Tubulin-specific chaperone A and an antibody Fv: working through an interface, mutation by mutation

A tryptophan stands at the center of the site studied here, on the helical surface of tubulin-specific chaperone A, a protein that takes part in tubulin folding. An antibody Fv is modelled against it, and both of its chains reach that tryptophan. The structures are computed, not measured, and so is every effect on binding: each is judged from how a structure prediction model rates the interface.

Target, tubulin-specific chaperone A: MGESFSRSCQACWDPEGTAAIVRKKKAQRAAINSYQEVLNRLEDAMNSTGDVQGTMNELRKAERDLQAKNEGKFWDDLQLHNDWGPLAQKAADLKAKMR
Starting antibody, heavy chain then light chain: VH: QVQLVQSGAEVKKPGSSVKVSCKASGGTLSKYLVGWVRQAPGQGLEWVGSVIPFYDFRNYARKFQGRVTITADKSSNIAYMELTSLRFEDTAVYYCAREHEEQPNRIFRPYSLALDVWGQGTTVTVSS VL: QSALTQPPSASGSPGQSVTISCTGTYNDIGDDNYVSWYQQHAGKVPKLMIFEDSKRPSGVPDRFSGSKSGNTASLTVSGLQAEDEADYYCSSGFFFTDEPVFGGGTKLTVL

This is the structural model for those sequences.
């Protein structure tokens, strides 16, 4: 929303900047999706005889990837925030069970 | 300038509960991690837990799991910490603190536990 | 029982440099963990002096510096002044969904 103020003309004035914003948002979505997949595997491993420590190592790598894509404009994308909050809570809850 | 003002000192009996409030002025708590840290007399800093009001995200230290509830009221800009089944060893000063200003613009936060705005502390004394 | 180990005390004379260490396991202090340092004068609230290993908040003098190598973080106070006499705590965290840890604290005495 804040990034899209007068959006209809933004590509006319700064097409390179608009393309960069789109690339960053796509990368952030992909990082959230990857994080969700790893988190689901961690939960499955914890509920079975799976490799919990190995999957925790994958989760740490996914957290590093999320941090690398952490560019402040993400705050104005309500759908990404709505998807992220529950995943973060699930991660905290699973980590608490492992303690 | 953001300021955090906490509720006043409490004297409680063992087995009871306490609820400490932390109100922000000059800024918001909504998008920030608000942490709770306690300090028993003559002892060091001890993590209690946190809330991020926007996400309704809550994360409690293992030691307090099952006895602590940390909440926030976004409309009034107040965070709360409630500790139940109080024991003598819960006697401490309880601080609320907000994370450093730059962090809330990042959804995938580096977590340096950078608490730079602190409340004045709330002394909770548990005695018979 | 702190997960991060600090010396219980440190001392120095005015004008000298003092370094306070903070040591953990790799999981507590490593390549990915961020370390913060807090100063607490007697009877006062803690004050953030260093975050993200070596960054200073606005208003903190540059004679306070932080570093991290291996599993040890260090706070160095140069040009030691009487007002630097306080307790110093390190903390470490990686991701906000983890439980952060504090050091046990170091009492710095200015001789």
């Amino acid at each position: 929303m804040g990034e899209s103020f007068s959006r209809s003309c933004q590509a006319c004035w700064d097409p390179e900047g608009t393309a960069a914003i789109v690339r960053k948002k796509k990368a952030q979505r992909a990082a959230i999706n990857s994080y969700q997949e790893v988190l689901n595997r961690l939960e499955d491993a914890m509920n079975s005889t799976g490799d919990v420590q190995g999957t925790m190592n994958e989760l740490r790598k996914a957290e590093r990837d999320l941090q690398a894509k952490n560019e402040g404009k993400f705050w104005d994308d309500l759908q990404l925030h709505n998807d992220w909050g529950p995943l973060a809570q699930k991660a905290a809850d699973l980590k608490a069970k492992m303690r | 300038q953001v300021q955090l003002v906490q509720s006043g000192a409490e004297v409680k009996k063992p087995g009871s509960s306490v609820k400490v409030s932390c109100k922000a002025s000059g800024g918001t708590l909504s998008k920030y991690l608000v942490g709770w840290v306690r300090q028993a007399p003559g002892q060091g800093l001890e993590w209690v837990g946190s809330v991020i009001p926007f996400y309704d995200f809550r994360n409690y230290a293992r030691k307090f799991q099952g006895r602590v509830t940390i909440t926030a009221d976004k409309s009034s800009n107040i965070a709360y910490m409630e500790l139940t089944s109080l024991r003598f060893e819960d006697t401490a000063v309880y601080y609320c603190a907000r994370e450093h200003e730059e962090q809330p613009n990042r959804i995938f936060r580096p977590y340096s536990l950078a608490l730079d705005v602190w409340g004045q502390g709330t002394t909770v004394t548990v005695s018979s | 029982q702190s997960a991060l180990t600090q010396p219980p005390s440190a001392s120095g004379s005015p004008g000298q440099s003092v370094t306070i260490s903070c040591t953990g396991t790799y999981n507590d202090i490593g390549d990915d963990n961020y370390v913060s340092w807090y100063q607490q004068h007697a009877g006062k609230v803690p004050k953030l002096m260093i975050f993200e290993d070596s960054k200073r908040p606005s208003g903190v003098p540059d004679r306070f510096s932080g570093s991290k190598s291996g599993n040890t973080a260090s706070l160095t106070v140069s040009g030691l002044q009487a007002e630097d006499e306080a307790d110093y705590y390190c903390s470490s965290g990686f991701f906000f969904t983890d439980e952060p840890v504090f050091g046990g604290g170091t009492k710095l005495t200015v001789l």

Residues are numbered sequentially along each chain, not by an antibody scheme. The tryptophan is target W84. In the starting model, heavy-chain Y55 (CDR-H2), heavy-chain I107 and F108 (CDR-H3), and light-chain F95 and F96 (CDR-L3) all pack against it. Around this greasy center lies a charged rim: light-chain D32 (CDR-L1) pairs with target R64, light-chain D98 (CDR-L3) with target R60 and K95, and light-chain E99 with target R99. At each step, mutations are made to the best design so far, and they are kept only if computed binding goes up.

What happens when heavy-chain N59W (CDR-H2) is combined with light-chain D32P, F94K and T97Q? Computed binding goes down sharply, and the best design so far stays as it was. Before the change, D32 forms a salt bridge with target R64, F94 packs on target R60, E63, R64 and Q67, and T97 packs on three target alanines and hydrogen-bonds to K95. N59 has only slight contact. Afterward the model finds no arrangement it trusts, so the new contacts cannot be read. One likely factor is that proline at 32 has no charge to offer R64.

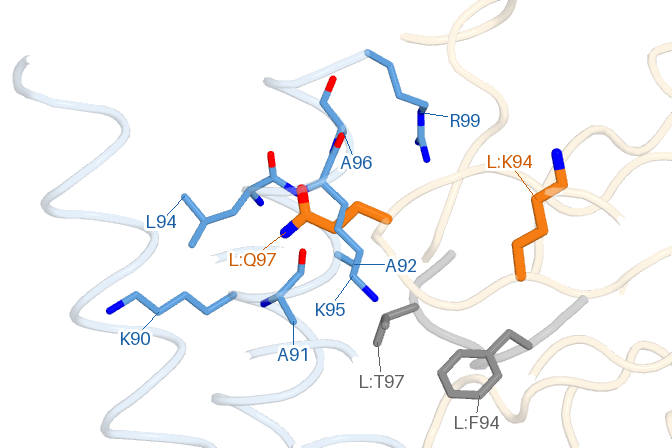
Light-chain T97Q and F94K, old side chains gray and new ones orange, with target residues including K95, A91 and A92 in blue; the variant is laid onto the earlier design's pose. Here and below, any dashes link polar atoms that lie close in one sampled model; a bond that most other predictions lack is treated as absent in the text.

Heavy-chain F54I and Y55P change CDR-H2 while P104I and I107L change CDR-H3; how does the interface respond? Predicted binding is greatly reduced, and none of the four is kept. I54 only grazes target H81, and P55 keeps H81 but loses W84 and G85. I104 finds no lasting contact. L107 still packs on target F74, but the backbone hydrogen bonds to N70 and W84 are gone. Isoleucine and leucine are equally greasy but branch differently, so side-chain shape may matter at 107.

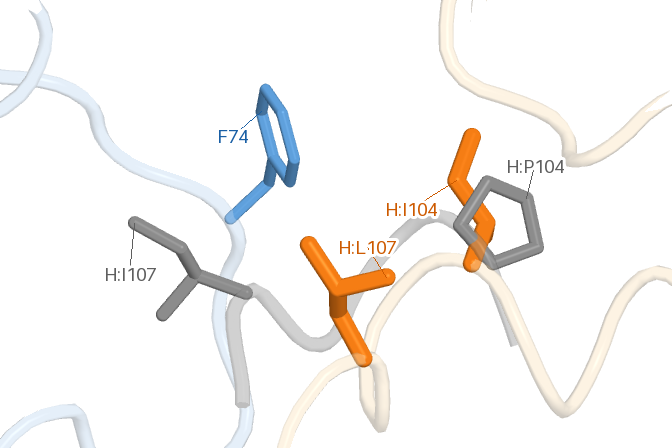
Heavy-chain I107L and P104I near target F74, with the old binder laid onto the new pose.

Can CDR-H3 carry N105S, I107L and F108G in the heavy chain, alongside F94S in the light chain? By the model's reckoning it cannot: computed binding drops by a large margin, and the best design so far is unchanged. F108 had packed on target Q28, I32, L66, N70 and W84, while F94 covered R60, E63, R64 and Q67. No reliable pose replaces these contacts. Serine at 94 gives up a whole aromatic ring, which probably contributes, though the four mutations cannot be separated.

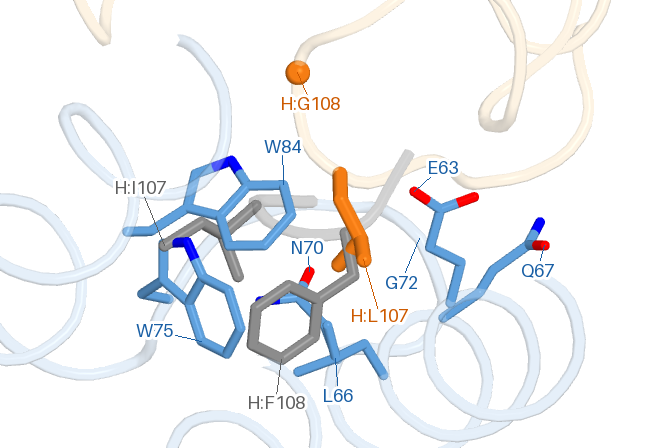
Heavy-chain I107L and F108G, with target residues including L66, N70 and W84.

Next, heavy-chain F54I and I107L are joined by light-chain F94D and D98N. Where does this leave predicted binding? It is reduced, again by a lot, and the step is not carried forward. The model offers no dependable pose to compare with the old one, in which D98 bridges to target R60 and K95, despite sitting close to the like-charged E63. Asparagine is nearly the same size as aspartate but neutral, so lost charge pairing is a reasonable suspect.

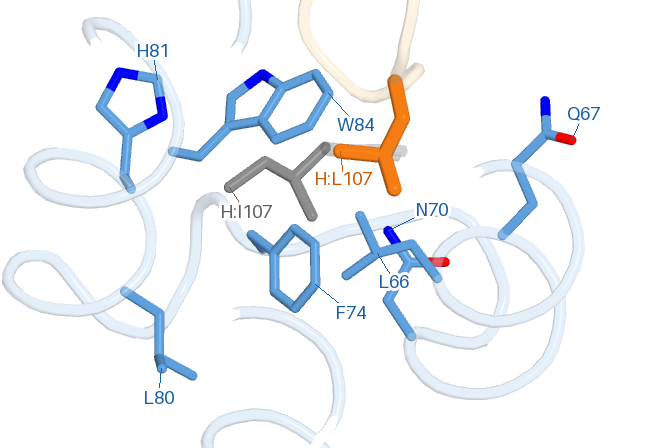
Heavy-chain I107L, with target residues including F74, H81 and W84.

Suppose heavy-chain I107Y and F108N are made together with light-chain T97V and E99S. Does the complex hold its place? The pose shifts, computed binding falls heavily, and the previous best remains. Y107 and N108 both end up without steady target contacts. V97 keeps the alanine packing and also packs on K95, but loses the hydrogen bond there; S99 replaces a salt bridge to target R99 with a backbone hydrogen bond. Light-chain D28 picks up a new salt bridge to R99. Tyrosine is bulkier than isoleucine and may not fit the space at 107.

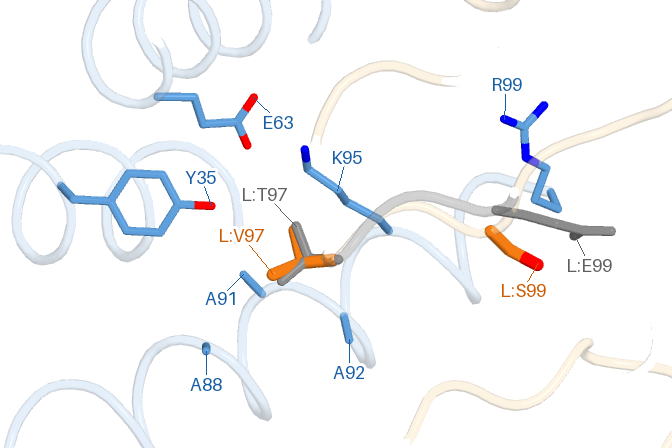
Light-chain T97V and E99S, with target residues including A91, K95 and R99.

How does the site take heavy-chain Y55K with light-chain D32N, Y34W and F95Y? Badly, on the model's reading: predicted binding is much reduced, and the mutations are dropped. K55 keeps its hydrogen bond to target H81 and still packs on W84. N32 hydrogen-bonds to R64 where D32 made a salt bridge. W34 finds no lasting partner, and Y95 holds on to E63 but loses Q67 and W84. Replacing the charged D32 with a neutral residue probably weakens the pull on R64, though this is only one of four changes.

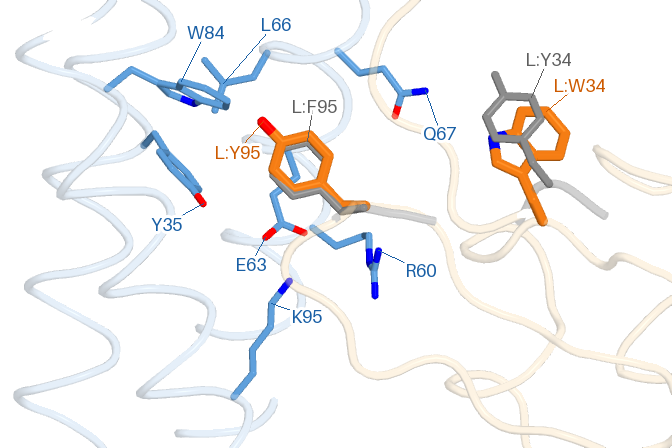
Light-chain F95Y and Y34W, with target residues including E63, Q67 and W84.

What if heavy-chain Y55R and R109L are paired with light-chain N33H and D98W? Computed binding goes down, plainly but less steeply than in the steps above, and the best design so far stands. W98 gains plenty: it packs on target M56, R60, E63 and K95 and hydrogen-bonds to E63. R55 resembles the old Y55 in its contacts, L109 loses a backbone hydrogen bond to Q67, and position 33 touches nothing steadily before or after. Tryptophan carries no charge, so its added surface may not make up for D98's two salt bridges.

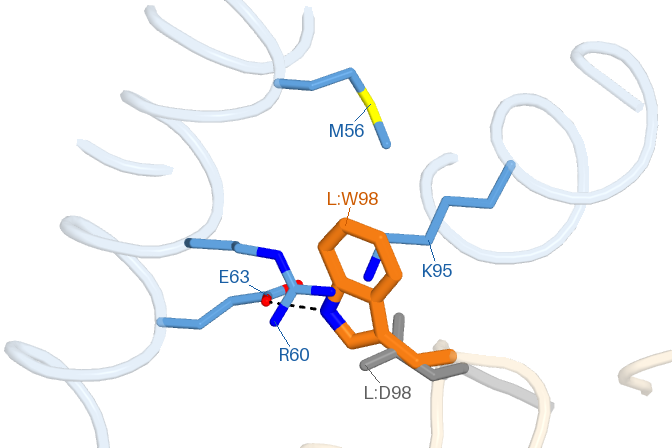
Light-chain D98W, with target M56, R60, E63 and K95.

Only the light chain changes now, with D32W and F95V. Does a larger ring at one position and a smaller side chain at the other help? Predicted binding is reduced, clearly though not drastically, so neither is kept. W32 packs on target R60, K61 and R64 but has no salt bridge to offer. V95 keeps only E63, losing Q67 and W84. The backbone hydrogen bond from F94 to Q67 also disappears. Trading a negative charge for bulk beside positively charged residues is a plausible cost.

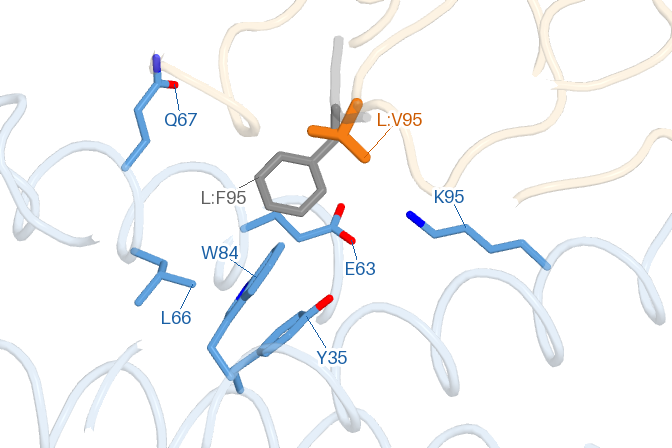
Light-chain F95V, with target residues including E63, Q67 and W84.

Heavy-chain F54V and I107F come with light-chain F94E and F95L. What does the model make of them? Computed binding collapses, and the best design so far is retained. The old F54 packs on target H81, and F94 and F95 together cover a stretch from R60 to Q67 as well as W84. No convincing pose emerges for the variant, so its own contacts are unknown. Glutamate at 94 lacks the aromatic surface of phenylalanine, which may be part of the trouble.

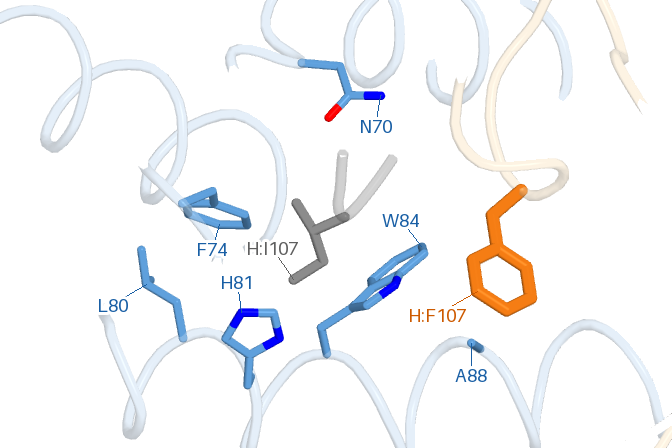
Heavy-chain I107F, with target residues including F74, H81 and W84; the variant is laid onto the earlier design's pose.

Two mutations in CDR-L3, light-chain F94L and F96Y, are both mild on paper. Are they mild at the interface? The prediction says no: binding is strongly reduced, and the design goes back to its previous state. F94 had packed on target R60, E63, R64 and Q67, and F96 on W84 and A88; the variant gives no pose firm enough to interpret. Tyrosine's hydroxyl puts a polar group where F96 meets greasy neighbors, a possible penalty, but F94L could equally be responsible.

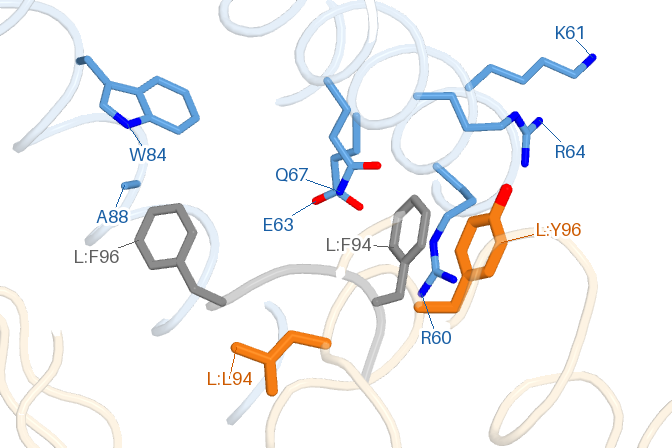
Light-chain F96Y and F94L, with target residues including R64, W84 and A88; the variant is laid onto the earlier design's pose.

Now heavy-chain F54Y, Y55T and F108H meet light-chain D98Q. Do the new polar groups find partners? Some do, yet computed binding goes down severely and the step is rejected. T55 makes hydrogen bonds to target H81 through both side chain and backbone, but loses W84. Y54 moves to F74, and H108 only brushes Q67 and G72. The pose shifts, costing heavy-chain F57 its packing on Q89 and A92. Q98 still packs on K95 but, being neutral, cannot form salt bridges, which may count against it.

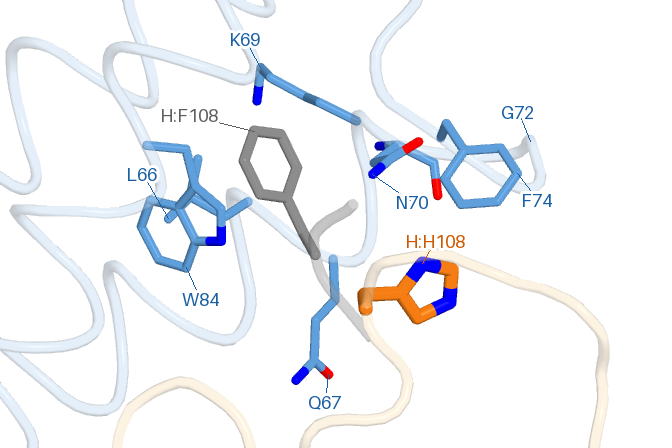
Heavy-chain F108H, with target residues including L66, N70 and W84.

Would heavy-chain Y55F, F57L and R109Y sit well with light-chain D32E, which preserves the negative charge? Predicted binding is far lower, and the best design so far does not change. In that design F57 packs on target A88, Q89 and A92, R109 makes a backbone hydrogen bond to Q67, and D32 pairs with R64. The variant yields no trusted pose, so the contacts cannot say which mutation does the harm. Keeping the charge at 32 is not enough to rescue this combination.

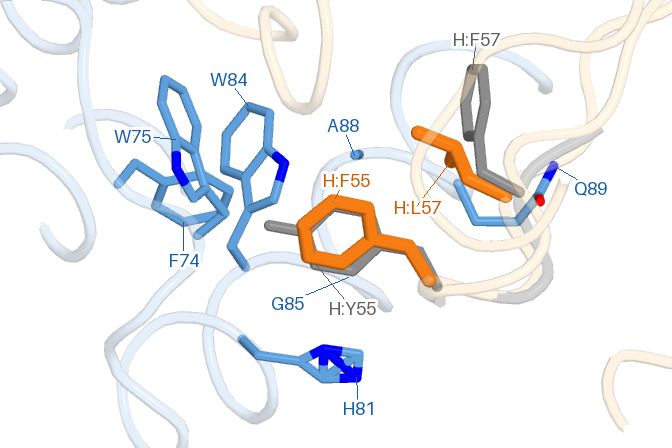
Heavy-chain Y55F and F57L, with target residues including H81, W84 and A88.

Heavy-chain F54I and light-chain F94D have each appeared in larger sets. What does the pair do alone? Computed binding still falls a long way, and both are discarded. F54 had packed on target H81, and F94 on R60, E63, R64 and Q67 with a backbone hydrogen bond to Q67. Nothing dependable takes their place. F94D swaps a broad aromatic ring for a small charged group, so lost packing surface is a fair inference, although F54I is not ruled out.

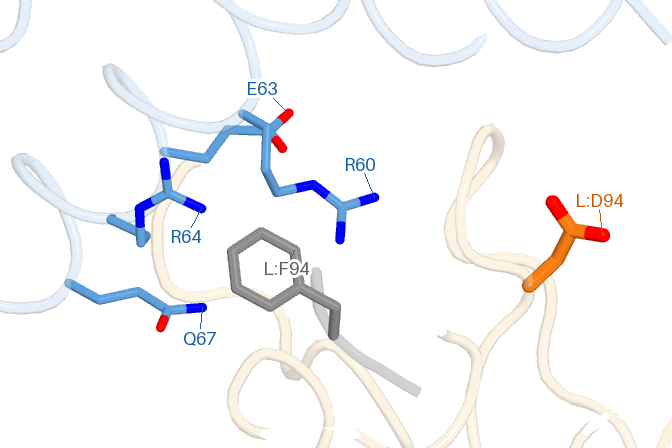
Light-chain F94D, with target R60, E63, R64 and Q67; the variant is laid onto the earlier design's pose.

Tryptophan returns at light-chain 98 as D98W, now with N33W in CDR-L1. Is one large ring beside another an advantage? Predicted binding is heavily reduced, and the earlier design is kept. N33 had no steady target contact to lose, while D98 had salt bridges to target R60 and K95. This time the model does not settle on a credible pose, so the contacts W98 made in an earlier combination cannot be assumed here. The missing negative charge is again a likely contributor.

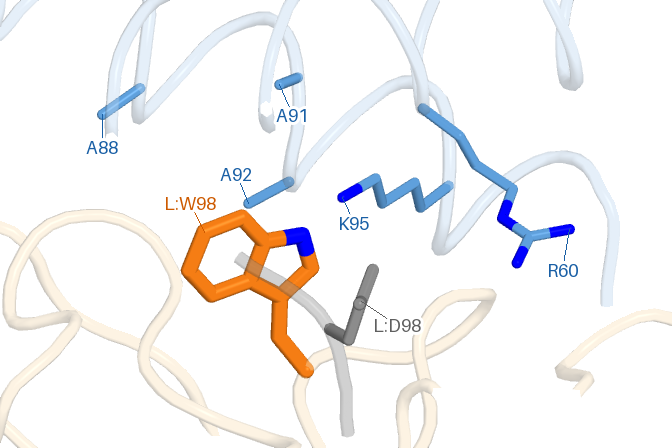
Light-chain D98W, with target residues including R60, A91 and K95.

Along CDR-H2, heavy-chain F57L and N59R are tried together. Can leucine and arginine do the work of phenylalanine and asparagine? Computed binding drops markedly, a large loss, and neither mutation is adopted. F57 lies over target A88, Q89 and A92, while N59 makes only slight contact with A92 and R99. The variant has no pose worth reading. Leucine covers less area than phenylalanine, which may weaken the hold on this helix, but the effect of N59R is not isolated.

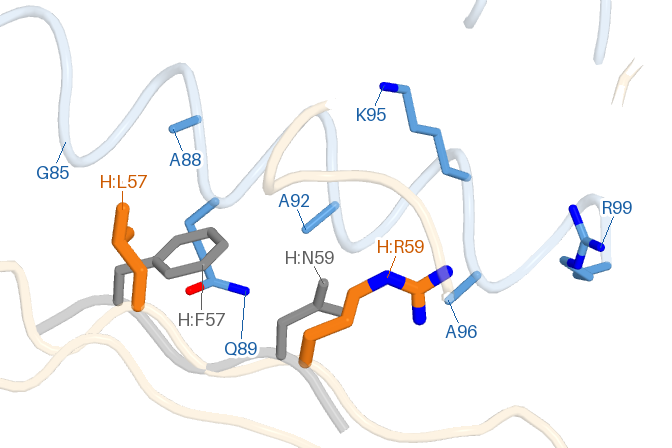
Heavy-chain F57L and N59R, with target residues including A88, Q89 and R99.

What do heavy-chain Y55L and light-chain I29V do? Computed binding goes up, a plain improvement, and this variant becomes the best design so far. L55 gives up the hydrogen bond and packing at target H81 but keeps its packing on W84 and G85. Position 29 in CDR-L1 has no steady target contact before or after. A purely greasy side chain may suit W84 better at 55, though I29V came along and its share is unknown.

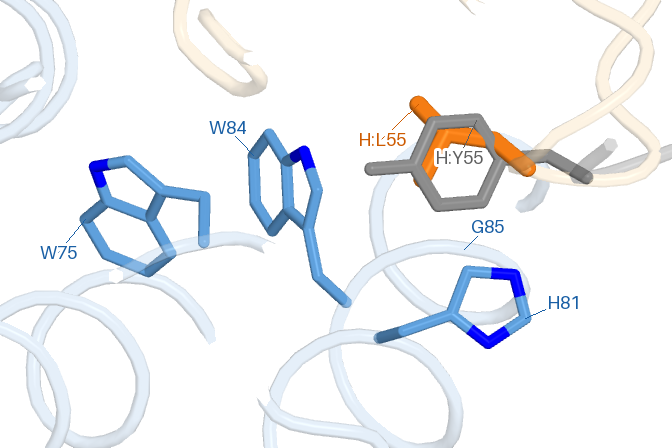
Heavy-chain Y55L, with target W75, H81, W84 and G85.

Starting from that design, heavy-chain I52L, F108D and Y111V are added with light-chain E99F. Does putting an acid in place of F108 undo the gain? Predicted binding is improved again, clearly, and all four mutations are kept. D108 barely meets target N70, E71 and W75, and F108's packing on I32, L66, N70 and W84 is gone. Elsewhere, V111 packs on K73, light-chain F99 packs on target R99, and heavy-chain P110 gains N70. Heavy-chain E99, itself unchanged, now forms a salt bridge with K73. That new pairing of opposite charges may help offset the lost packing, but the four mutations cannot be ranked.

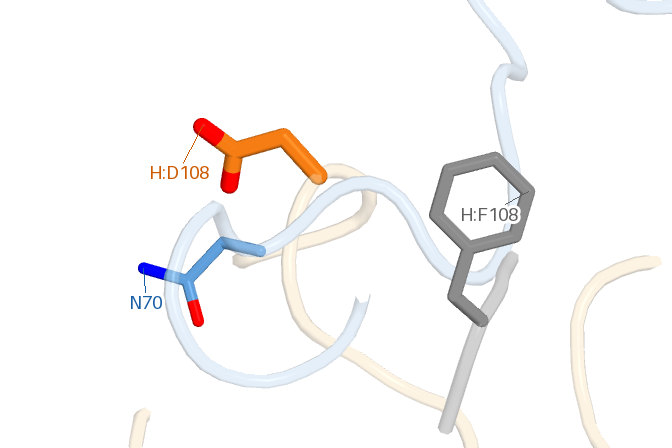
Heavy-chain F108D near target N70, with the old binder laid onto the new pose.

The last variant is the best overall, predicted to bind better than the start, with moderate confidence in its interface. It carries heavy-chain I52L, Y55L, F108D and Y111V, and light-chain I29V and E99F.

Best design, heavy chain then light chain: VH: QVQLVQSGAEVKKPGSSVKVSCKASGGTLSKYLVGWVRQAPGQGLEWVGSVLPFLDFRNYARKFQGRVTITADKSSNIAYMELTSLRFEDTAVYYCAREHEEQPNRIDRPVSLALDVWGQGTTVTVSS VL: QSALTQPPSASGSPGQSVTISCTGTYNDVGDDNYVSWYQQHAGKVPKLMIFEDSKRPSGVPDRFSGSKSGNTASLTVSGLQAEDEADYYCSSGFFFTDFPVFGGGTKLTVL

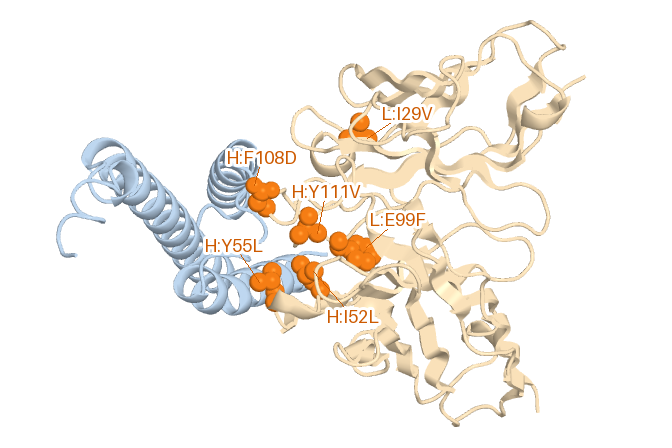
The whole final complex, target pale blue and binder pale orange, with the side chains that differ from the start shown as orange spheres.

What does this target want from a binder? The predictions favor aromatic side chains in CDR-L3: F94 over target R60, E63, R64 and Q67, F95 reaching W84, and F96 on W84 and A88. Every replacement tried at these positions lost, though always in company. Nearby, D32 and D98 should stay acidic to pair with R64, R60 and K95; D32E also failed, but within a larger set. T97 is best left alone, since both glutamine and valine appeared only in losing combinations.

In CDR-H2, the predictions favor phenylalanine at 54 and 57, facing H81 and the A88 to A92 stretch, and leucine at 55 against W84. In CDR-H3, the starting F108 is not essential: glycine, asparagine and histidine sat in losing sets, yet aspartate sits in the best design, where heavy-chain E99 and V111 engage K73. Isoleucine at 107 is the cautious choice, because leucine, tyrosine and phenylalanine all came with losses, even though it has no steady contact in the final model. At light-chain 99, phenylalanine against target R99 is acceptable. What to avoid, on this evidence, is neutralizing the acids that face the basic rim, or trimming the CDR-L3 aromatics. These remain computed preferences, and most rest on mutations tested together.